Side-chain replacements in a minibinder against an ester cyclase

The target is an ester cyclase from Betaproteobacteria, possibly a single domain of the full protein. Its site consists mainly of a short helix near the C-terminus and the loops around it, where leucine and isoleucine side chains lie among charged and polar groups.

The target sequence is: MSDHQAVIRQLYKEGFNQGRLELLDRLCASDFMASPGDKGLAAFAQGVEALRAGFPDVRFEIEDLFGEGDRVAVRWRFEAIHAGPFQGHAATGRRVTQTANVIYQFKEGKIWRAWIQVDRLGLLQQIIP

The starting binder, 63 residues long, is: SELKREIIEEAREIIEELNEILEENREGYNAGGPPPPDYLTEEELVEIIRVVKALERIIEELQ

This is the structural model for those sequences.
Amino acid sequence: MSDHQAVIRQLYKEGFNQGRLELLDRLCASDFMASPGDKGLAAFAQGVEALRAGFPDVRFEIEDLFGEGDRVAVRWRFEAIHAGPFQGHAATGRRVTQTANVIYQFKEGKIWRAWIQVDRLGLLQQIIP
Amino acid sequence: SELKREIIEEAREIIEELNEILEENREGYNAGGPPPPDYLTEEELVEIIRVVKALERIIEELQ
């Protein structure tokens, strides 16, 4: 497992799954940018906070992780209960599933870019009654 | 009855058209943020989803 892959595992385990989002300041470059949406680090962290508020039991599971050069690819999945407000929708109690692919690019040992493919409309389709 | 069958068929056609609109807009909502130009807003898509769900319930009640 490369040093880049270890950073990504720490991001998911400690950052996203344990809610230690201050960790992103250490793991990510100061000019980090996520796509789509051209989200800087603060906006990226806010998105994770919003997800955790709507789905307090969320736990990202990495299903594939591999790297080449300065890139690490991740395929992740979670299942969670819609138990809090999410994007203007009150909790429904529905169980949802979400998967995603993300490519992270490193620069000087830090996460510099992320390209995220996740079906957020599909998540809304699961929670709207 | 013939009327129930016709209502169900029309509802299914509307659902199909609305789902096509949802598919045309799906990638505009990858990871949040404002949608690119030419995509519907999130509020518009949520209303489309609500209409689809309502039509599905009507079909279920008529069968």

Nothing here is measured at the bench: the structures are predicted, and each effect is judged from the computed interface.

The binder starts with two helices on the site. On the first, Leu22 and Arg26 lie against target Leu121, and Arg26 also makes a salt bridge to target Asp119 and a hydrogen bond to target Gln125. Binder Asn30 hydrogen-bonds along target Ile116 to Val118. On the second helix, Glu42, Leu45, Val46, Ile49 and Lys53 follow the target from Leu121 to Pro129. Each mutant is made from the best design so far, the incumbent, and compared with it.

The first mutant has histidine in place of Val46, on the second helix, and predicted binding is reduced. Both side chains rest against target His89 and Ile128, so no lost contact explains the result. A compact aliphatic group may simply fit there better than a larger, polar ring.

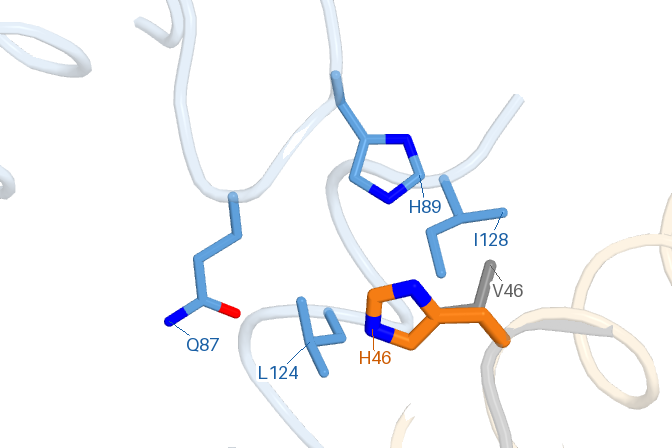
Histidine (orange) in place of binder Val46 (gray), with target Gln87, His89, Leu124 and Ile128 in blue. Throughout, dashed lines are the polar contacts of just the one model drawn; a bond that most other predictions lack is treated as absent in the text.

Glycine in place of Asn30, together with glutamine in place of loop residue Gly32, is predicted to be harmless. The asparagine's side-chain hydrogen bonds go, but the binder backbone now bonds to target Val118 and Arg120, which may compensate. The glutamine only grazes the target. With no net gain, the starting design remains the incumbent.

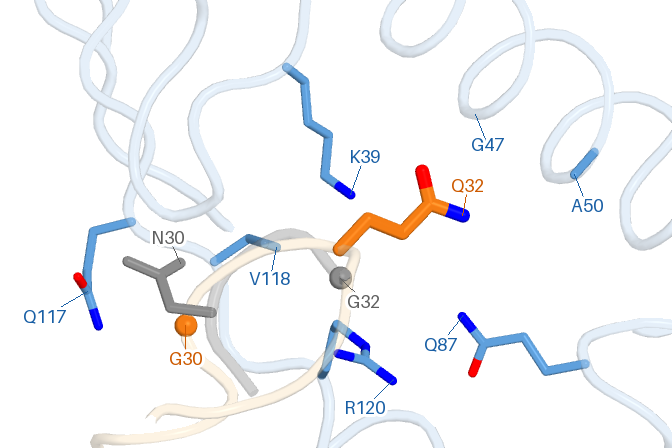
Glycine in place of Asn30 and glutamine in place of Gly32, with target Lys39, Gln117, Val118 and Arg120.

With leucine in place of Val46 and lysine in place of Arg50, predicted binding is reduced. Leucine keeps the valine's partners, target His89 and Ile128, while binder position 50 is peripheral before and after. Extra bulk at 46 is a plausible cause, though the two replacements cannot be separated.

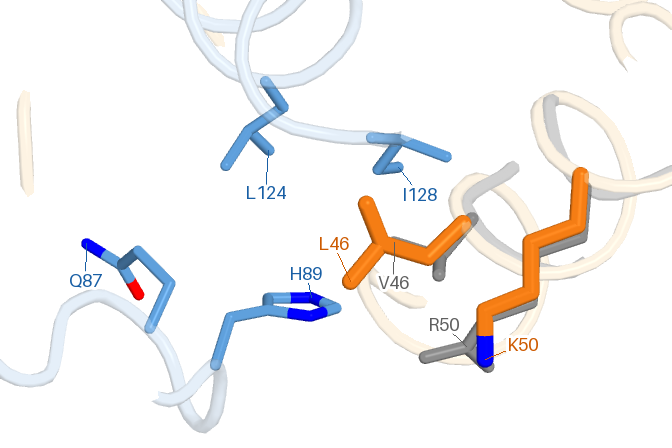
Leucine in place of Val46 and lysine in place of Arg50, with target His89, Leu124 and Ile128.

Tryptophan in place of Tyr29 and tyrosine in place of Asn30, near the end of the first helix, are predicted to be harmful. The tryptophan lies against target Arg120, which Tyr29 only brushed. Position 30 still touches target Gln117 but gives up its hydrogen bonds, and the added aromatic surface apparently does not repay that loss.

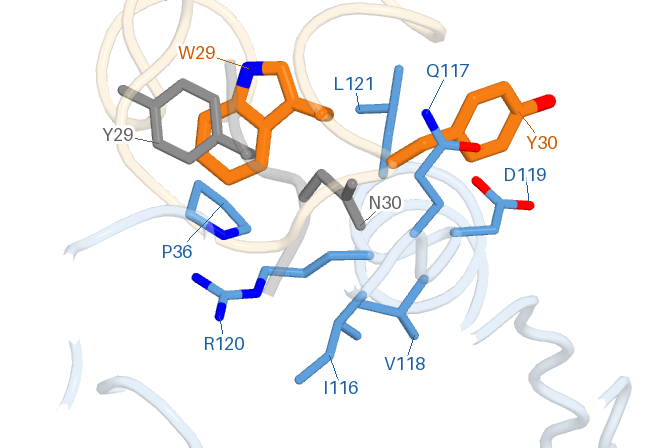
Tryptophan in place of Tyr29 and tyrosine in place of Asn30, with target Pro36 and Ile116 through Leu121.

The next mutant carries isoleucine in place of Arg26 and valine in place of Glu42, and predicted binding is greatly reduced. The binder cannot be placed reliably, so there are no new contacts to read. Isoleucine can reproduce neither the arginine's salt bridge to target Asp119 nor its hydrogen bond to Gln125, although removing the glutamate from beside target Leu124 may also matter.

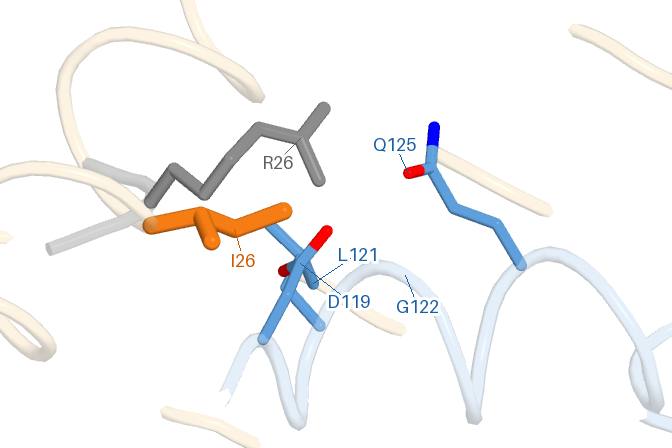
Isoleucine in place of Arg26, laid onto the incumbent's pose, with target Asp119, Leu121 and Gln125.

Isoleucine in place of Leu22 with glutamine in place of Arg26 is predicted to be harmful. Both positions still touch target Leu121, but the shorter, neutral glutamine offers target Asp119 only a hydrogen bond and no longer bonds to Gln125. Binder Glu42 and Leu45 also lose their packing, suggesting that the disturbance spreads to the second helix.

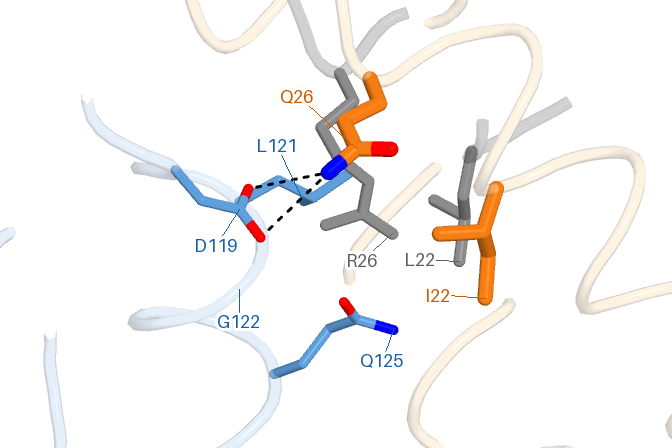
Isoleucine in place of Leu22 and glutamine in place of Arg26, with target Asp119, Leu121 and Gln125.

When glutamine in place of Arg26 comes with leucine in place of Ile49, predicted binding is sharply reduced. No dependable model of the complex emerges. The previous mutant shares the glutamine and suffers less, which hints that the shape of Ile49 matters where it meets target Gln125 and Ile128.

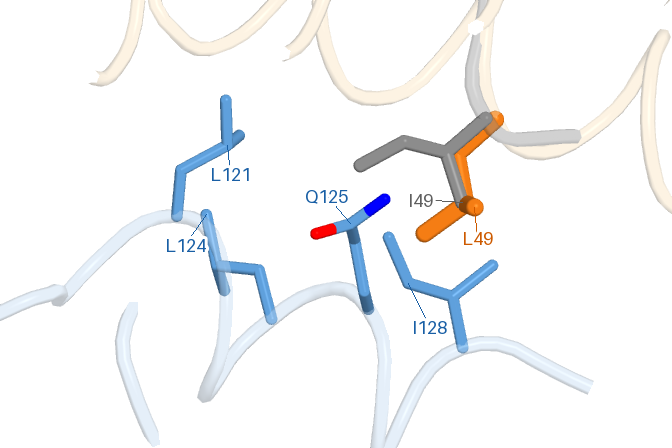
Leucine in place of Ile49, laid onto the incumbent's pose, with target Leu121, Leu124, Gln125 and Ile128.

Methionine in place of Arg26 and histidine in place of Glu42 reduce predicted binding. The histidine keeps the contact with target Leu124, whereas the methionine hardly engages target Asp119 and Leu121. A long, flexible side chain without a charge seems a poor substitute for arginine here.

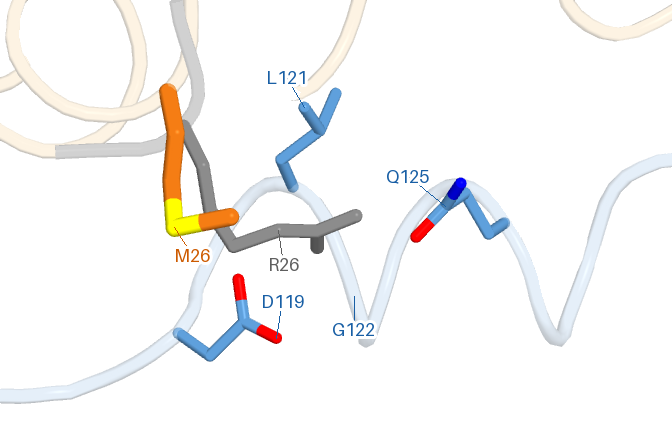
Methionine in place of Arg26, with target Asp119, Leu121, Gly122 and Gln125.

Tyrosine in place of Glu42, paired with isoleucine in place of Lys53, is predicted to be very harmful. The binder's placement becomes too uncertain to interpret. Lys53 hydrogen-bonds to the backbone of target Gln125 and Ile128, which an isoleucine side chain cannot do, but a bulky ring near target Leu124 could share the blame.

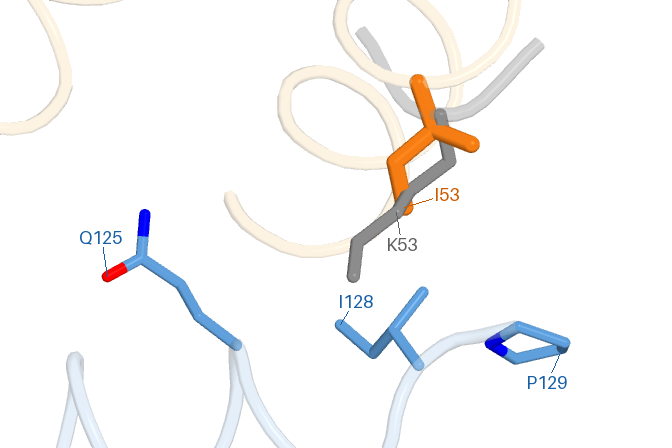
Isoleucine in place of Lys53, with target Gln125, Ile128 and Pro129.

With aspartate in place of Asn30 and leucine in place of Ile58, predicted binding is reduced. Position 58 has no lasting contact with the target either way. Aspartate lacks the amide's hydrogen-bond donor and brings a negative charge close to target Asp119, so repulsion is a likely contributor. Binder Arg26 also stops packing against that target residue.

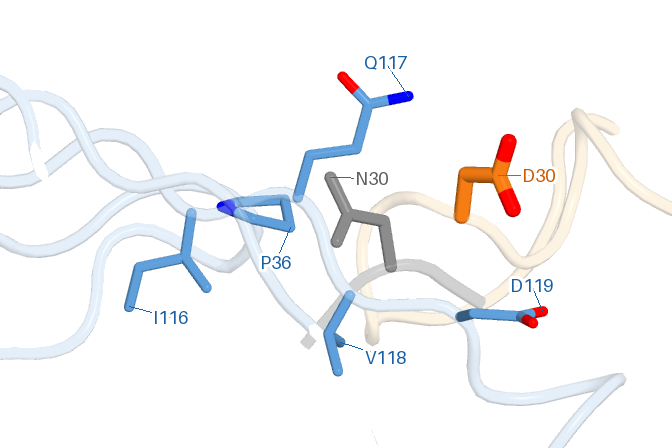
Aspartate in place of Asn30, with target Gln117, Val118 and Asp119.

Serine in place of Thr41 and histidine in place of Lys53 are predicted to be helpful. Position 41, in the loop, makes no persistent contact. The histidine keeps the hydrogen bond to the backbone of target Ile128 and the packing against Pro129, while removing a positive charge from near target Arg94. Binder Tyr29 and Asn30 also gain backbone bonds to target Arg120 and Val118. Relief of repulsion is a reasonable explanation, though neither replacement is tested alone. Both are carried forward in the new incumbent.

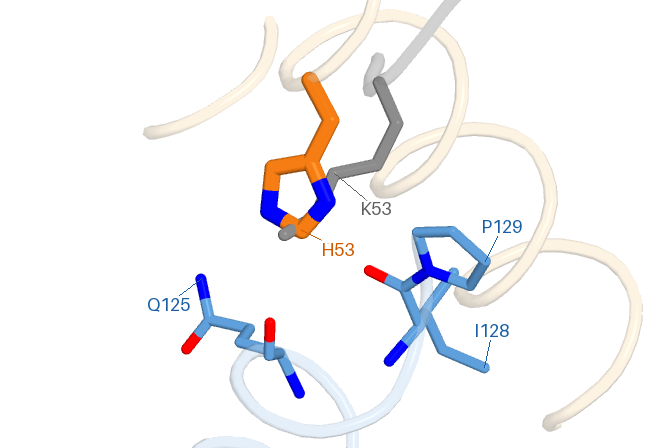
Histidine in place of Lys53, with target Gln125, Ile128 and Pro129.

Histidine in place of Arg26, combined with leucine in place of Ala31, strongly reduces predicted binding. The histidine hydrogen-bonds to target Asp119, but the salt bridge and the bond to target Gln125 are gone. The leucine loses the alanine's contact with target Pro36, and the newly gained backbone bonds disappear, so both replacements may contribute.

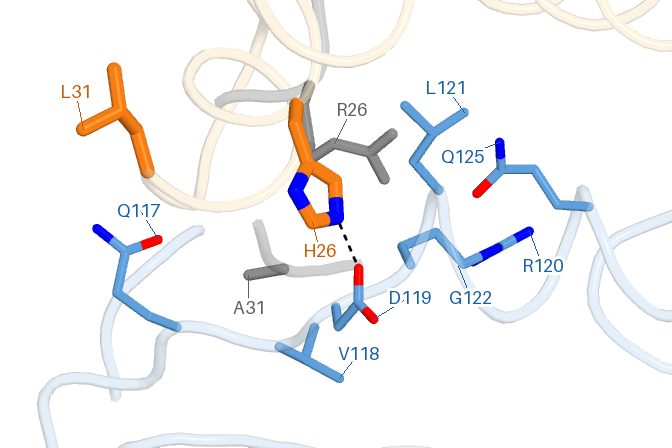
Histidine in place of Arg26 and leucine in place of Ala31, with target Gln117, Asp119, Leu121 and Gln125.

Methionine in place of Ile49, on its own, is predicted to be very harmful. The contacts do not explain this, since methionine keeps target Leu124, Gln125 and Ile128 and even adds Leu121. Taken with the earlier leucine mutant, it suggests a preference for the stiffer, beta-branched shape of isoleucine.

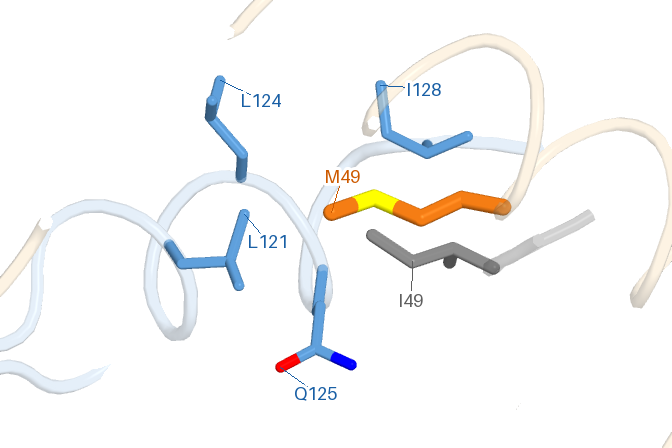
Methionine in place of Ile49, with target Leu121, Leu124, Gln125 and Ile128.

For glycine in place of Glu42 with tyrosine in place of Val46, predicted binding is greatly reduced. Glycine gives up the contact with target Leu124 and may loosen the second helix. Tyrosine reaches target His89 as well as Ile128, but binder Arg26 loses its bond to target Gln125, perhaps because the large ring alters how the binder sits.

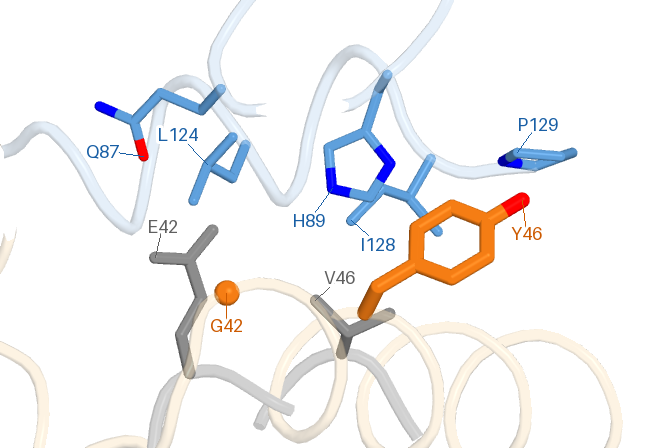
Glycine in place of Glu42 and tyrosine in place of Val46, with target His89, Leu124 and Ile128.

Histidine in place of Asn30 leaves predicted binding essentially unchanged. The residue trades its contacts with target Gln117 and Val118 for one with target Pro36, while binder Tyr29 and Val46 take over from Glu42 against target Leu124. Gains and losses appear to balance, and the incumbent keeps its asparagine.

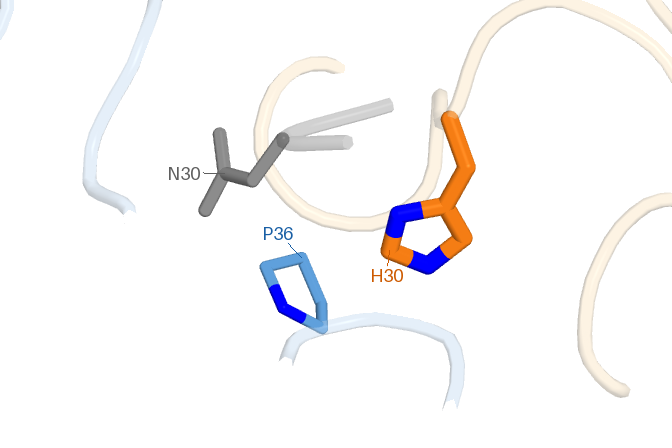
Histidine in place of Asn30, with the incumbent laid onto the new pose beside target Pro36.

With alanine in place of Leu55, on the second helix, predicted binding is greatly improved. Neither side chain holds a contact with the target, so the effect is presumably indirect, perhaps through the way the binder's helices settle together. Binder Tyr29 now hydrogen-bonds to target Gln87, lies against Leu124 and bonds to Arg120 through its own backbone. The backbone-to-backbone bonds of Tyr29 and Asn30 are lost, as is the packing of Glu42. This mutant becomes the incumbent.

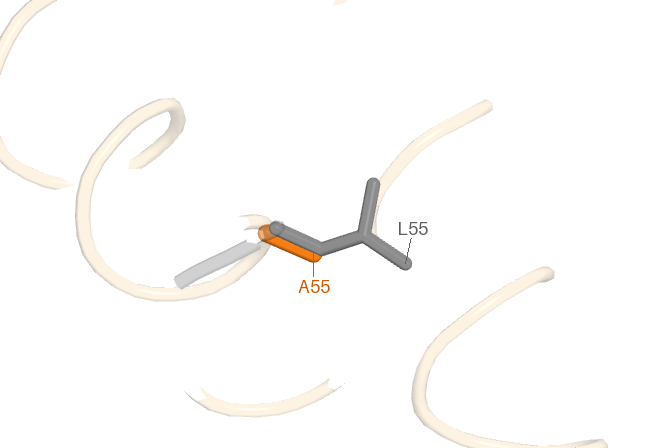
Alanine in place of Leu55, with no target residue near enough to be drawn.

Glutamine in place of Leu22 and serine in place of Asn30 are predicted to be severely harmful. In this incumbent, Asn30 hydrogen-bonds to target Asp119 and the backbone of Arg120 and Leu121, whereas serine merely skims target Pro36 and Lys39. The glutamine gains a bond to target Gln125, but the binder shifts, Arg26 loses its own bond to that residue, and Tyr29 no longer bonds to target Gln87. Either replacement could drive the shift.

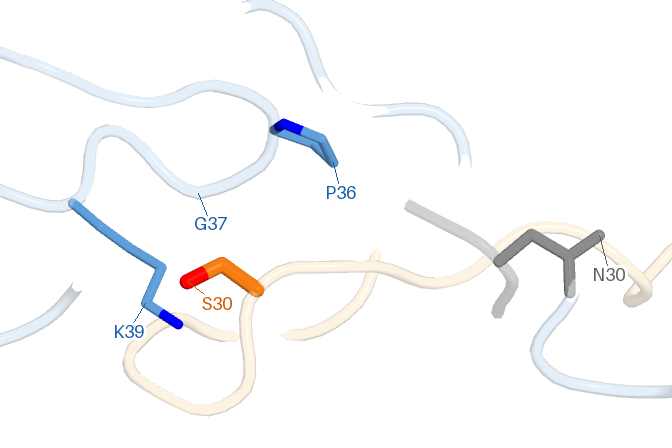
Serine in place of Asn30, with the incumbent laid onto the new pose beside target Pro36, Gly37 and Lys39.

Proline in place of Gly32, just past the first helix, reduces predicted binding. Glycine scarcely touches target Arg120; proline settles against target Pro36, but binder Tyr29 loses its hydrogen bond to target Gln87. Since an earlier mutant tolerates glutamine here, the trouble may be proline's constrained backbone.

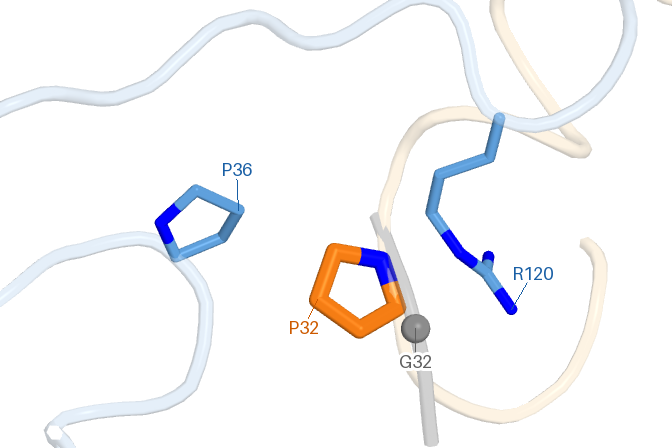
Proline in place of Gly32, with target Pro36 and Arg120.

The best design therefore has serine in place of Thr41, histidine in place of Lys53 and alanine in place of Leu55. Its interface is modelled with confidence, and predicted binding is greatly improved over the start.

Its sequence is: SELKREIIEEAREIIEELNEILEENREGYNAGGPPPPDYLSEEELVEIIRVVHAAERIIEELQ

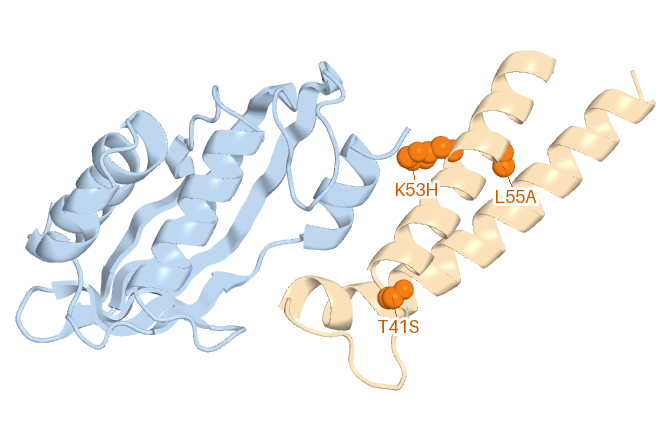
The final complex, with the target pale blue, the binder pale orange and the side chains that differ from the start as orange spheres.

On the binder's first helix, the predictions favor a polar grip around target Asp119 to Leu121. Position 26 wants arginine, which pairs with target Asp119 while reaching Gln125; every mutant lacking it fares worse, although each also carries a second replacement. Tyrosine suits position 29, offering a hydrogen bond to target Gln87 and a ring against Arg120, Leu121 and Leu124. Asparagine at 30 supplies neutral hydrogen bonding in the final pose, though earlier incumbents tolerate glycine or histidine, and a small alanine at 31 meets target Pro36.

On the second helix, the predictions favor beta-branched hydrophobic residues, valine at 46 and isoleucine at 49, against target Leu124 and Ile128. Position 53 appears best served by a largely uncharged side chain that can bond to the target backbone, and position 55, away from the interface, does much better with alanine than with leucine. They argue against extra bulk at 46, a reshaped side chain at 49, proline at 32 and, more tentatively, like charges near target Asp119 or Arg94.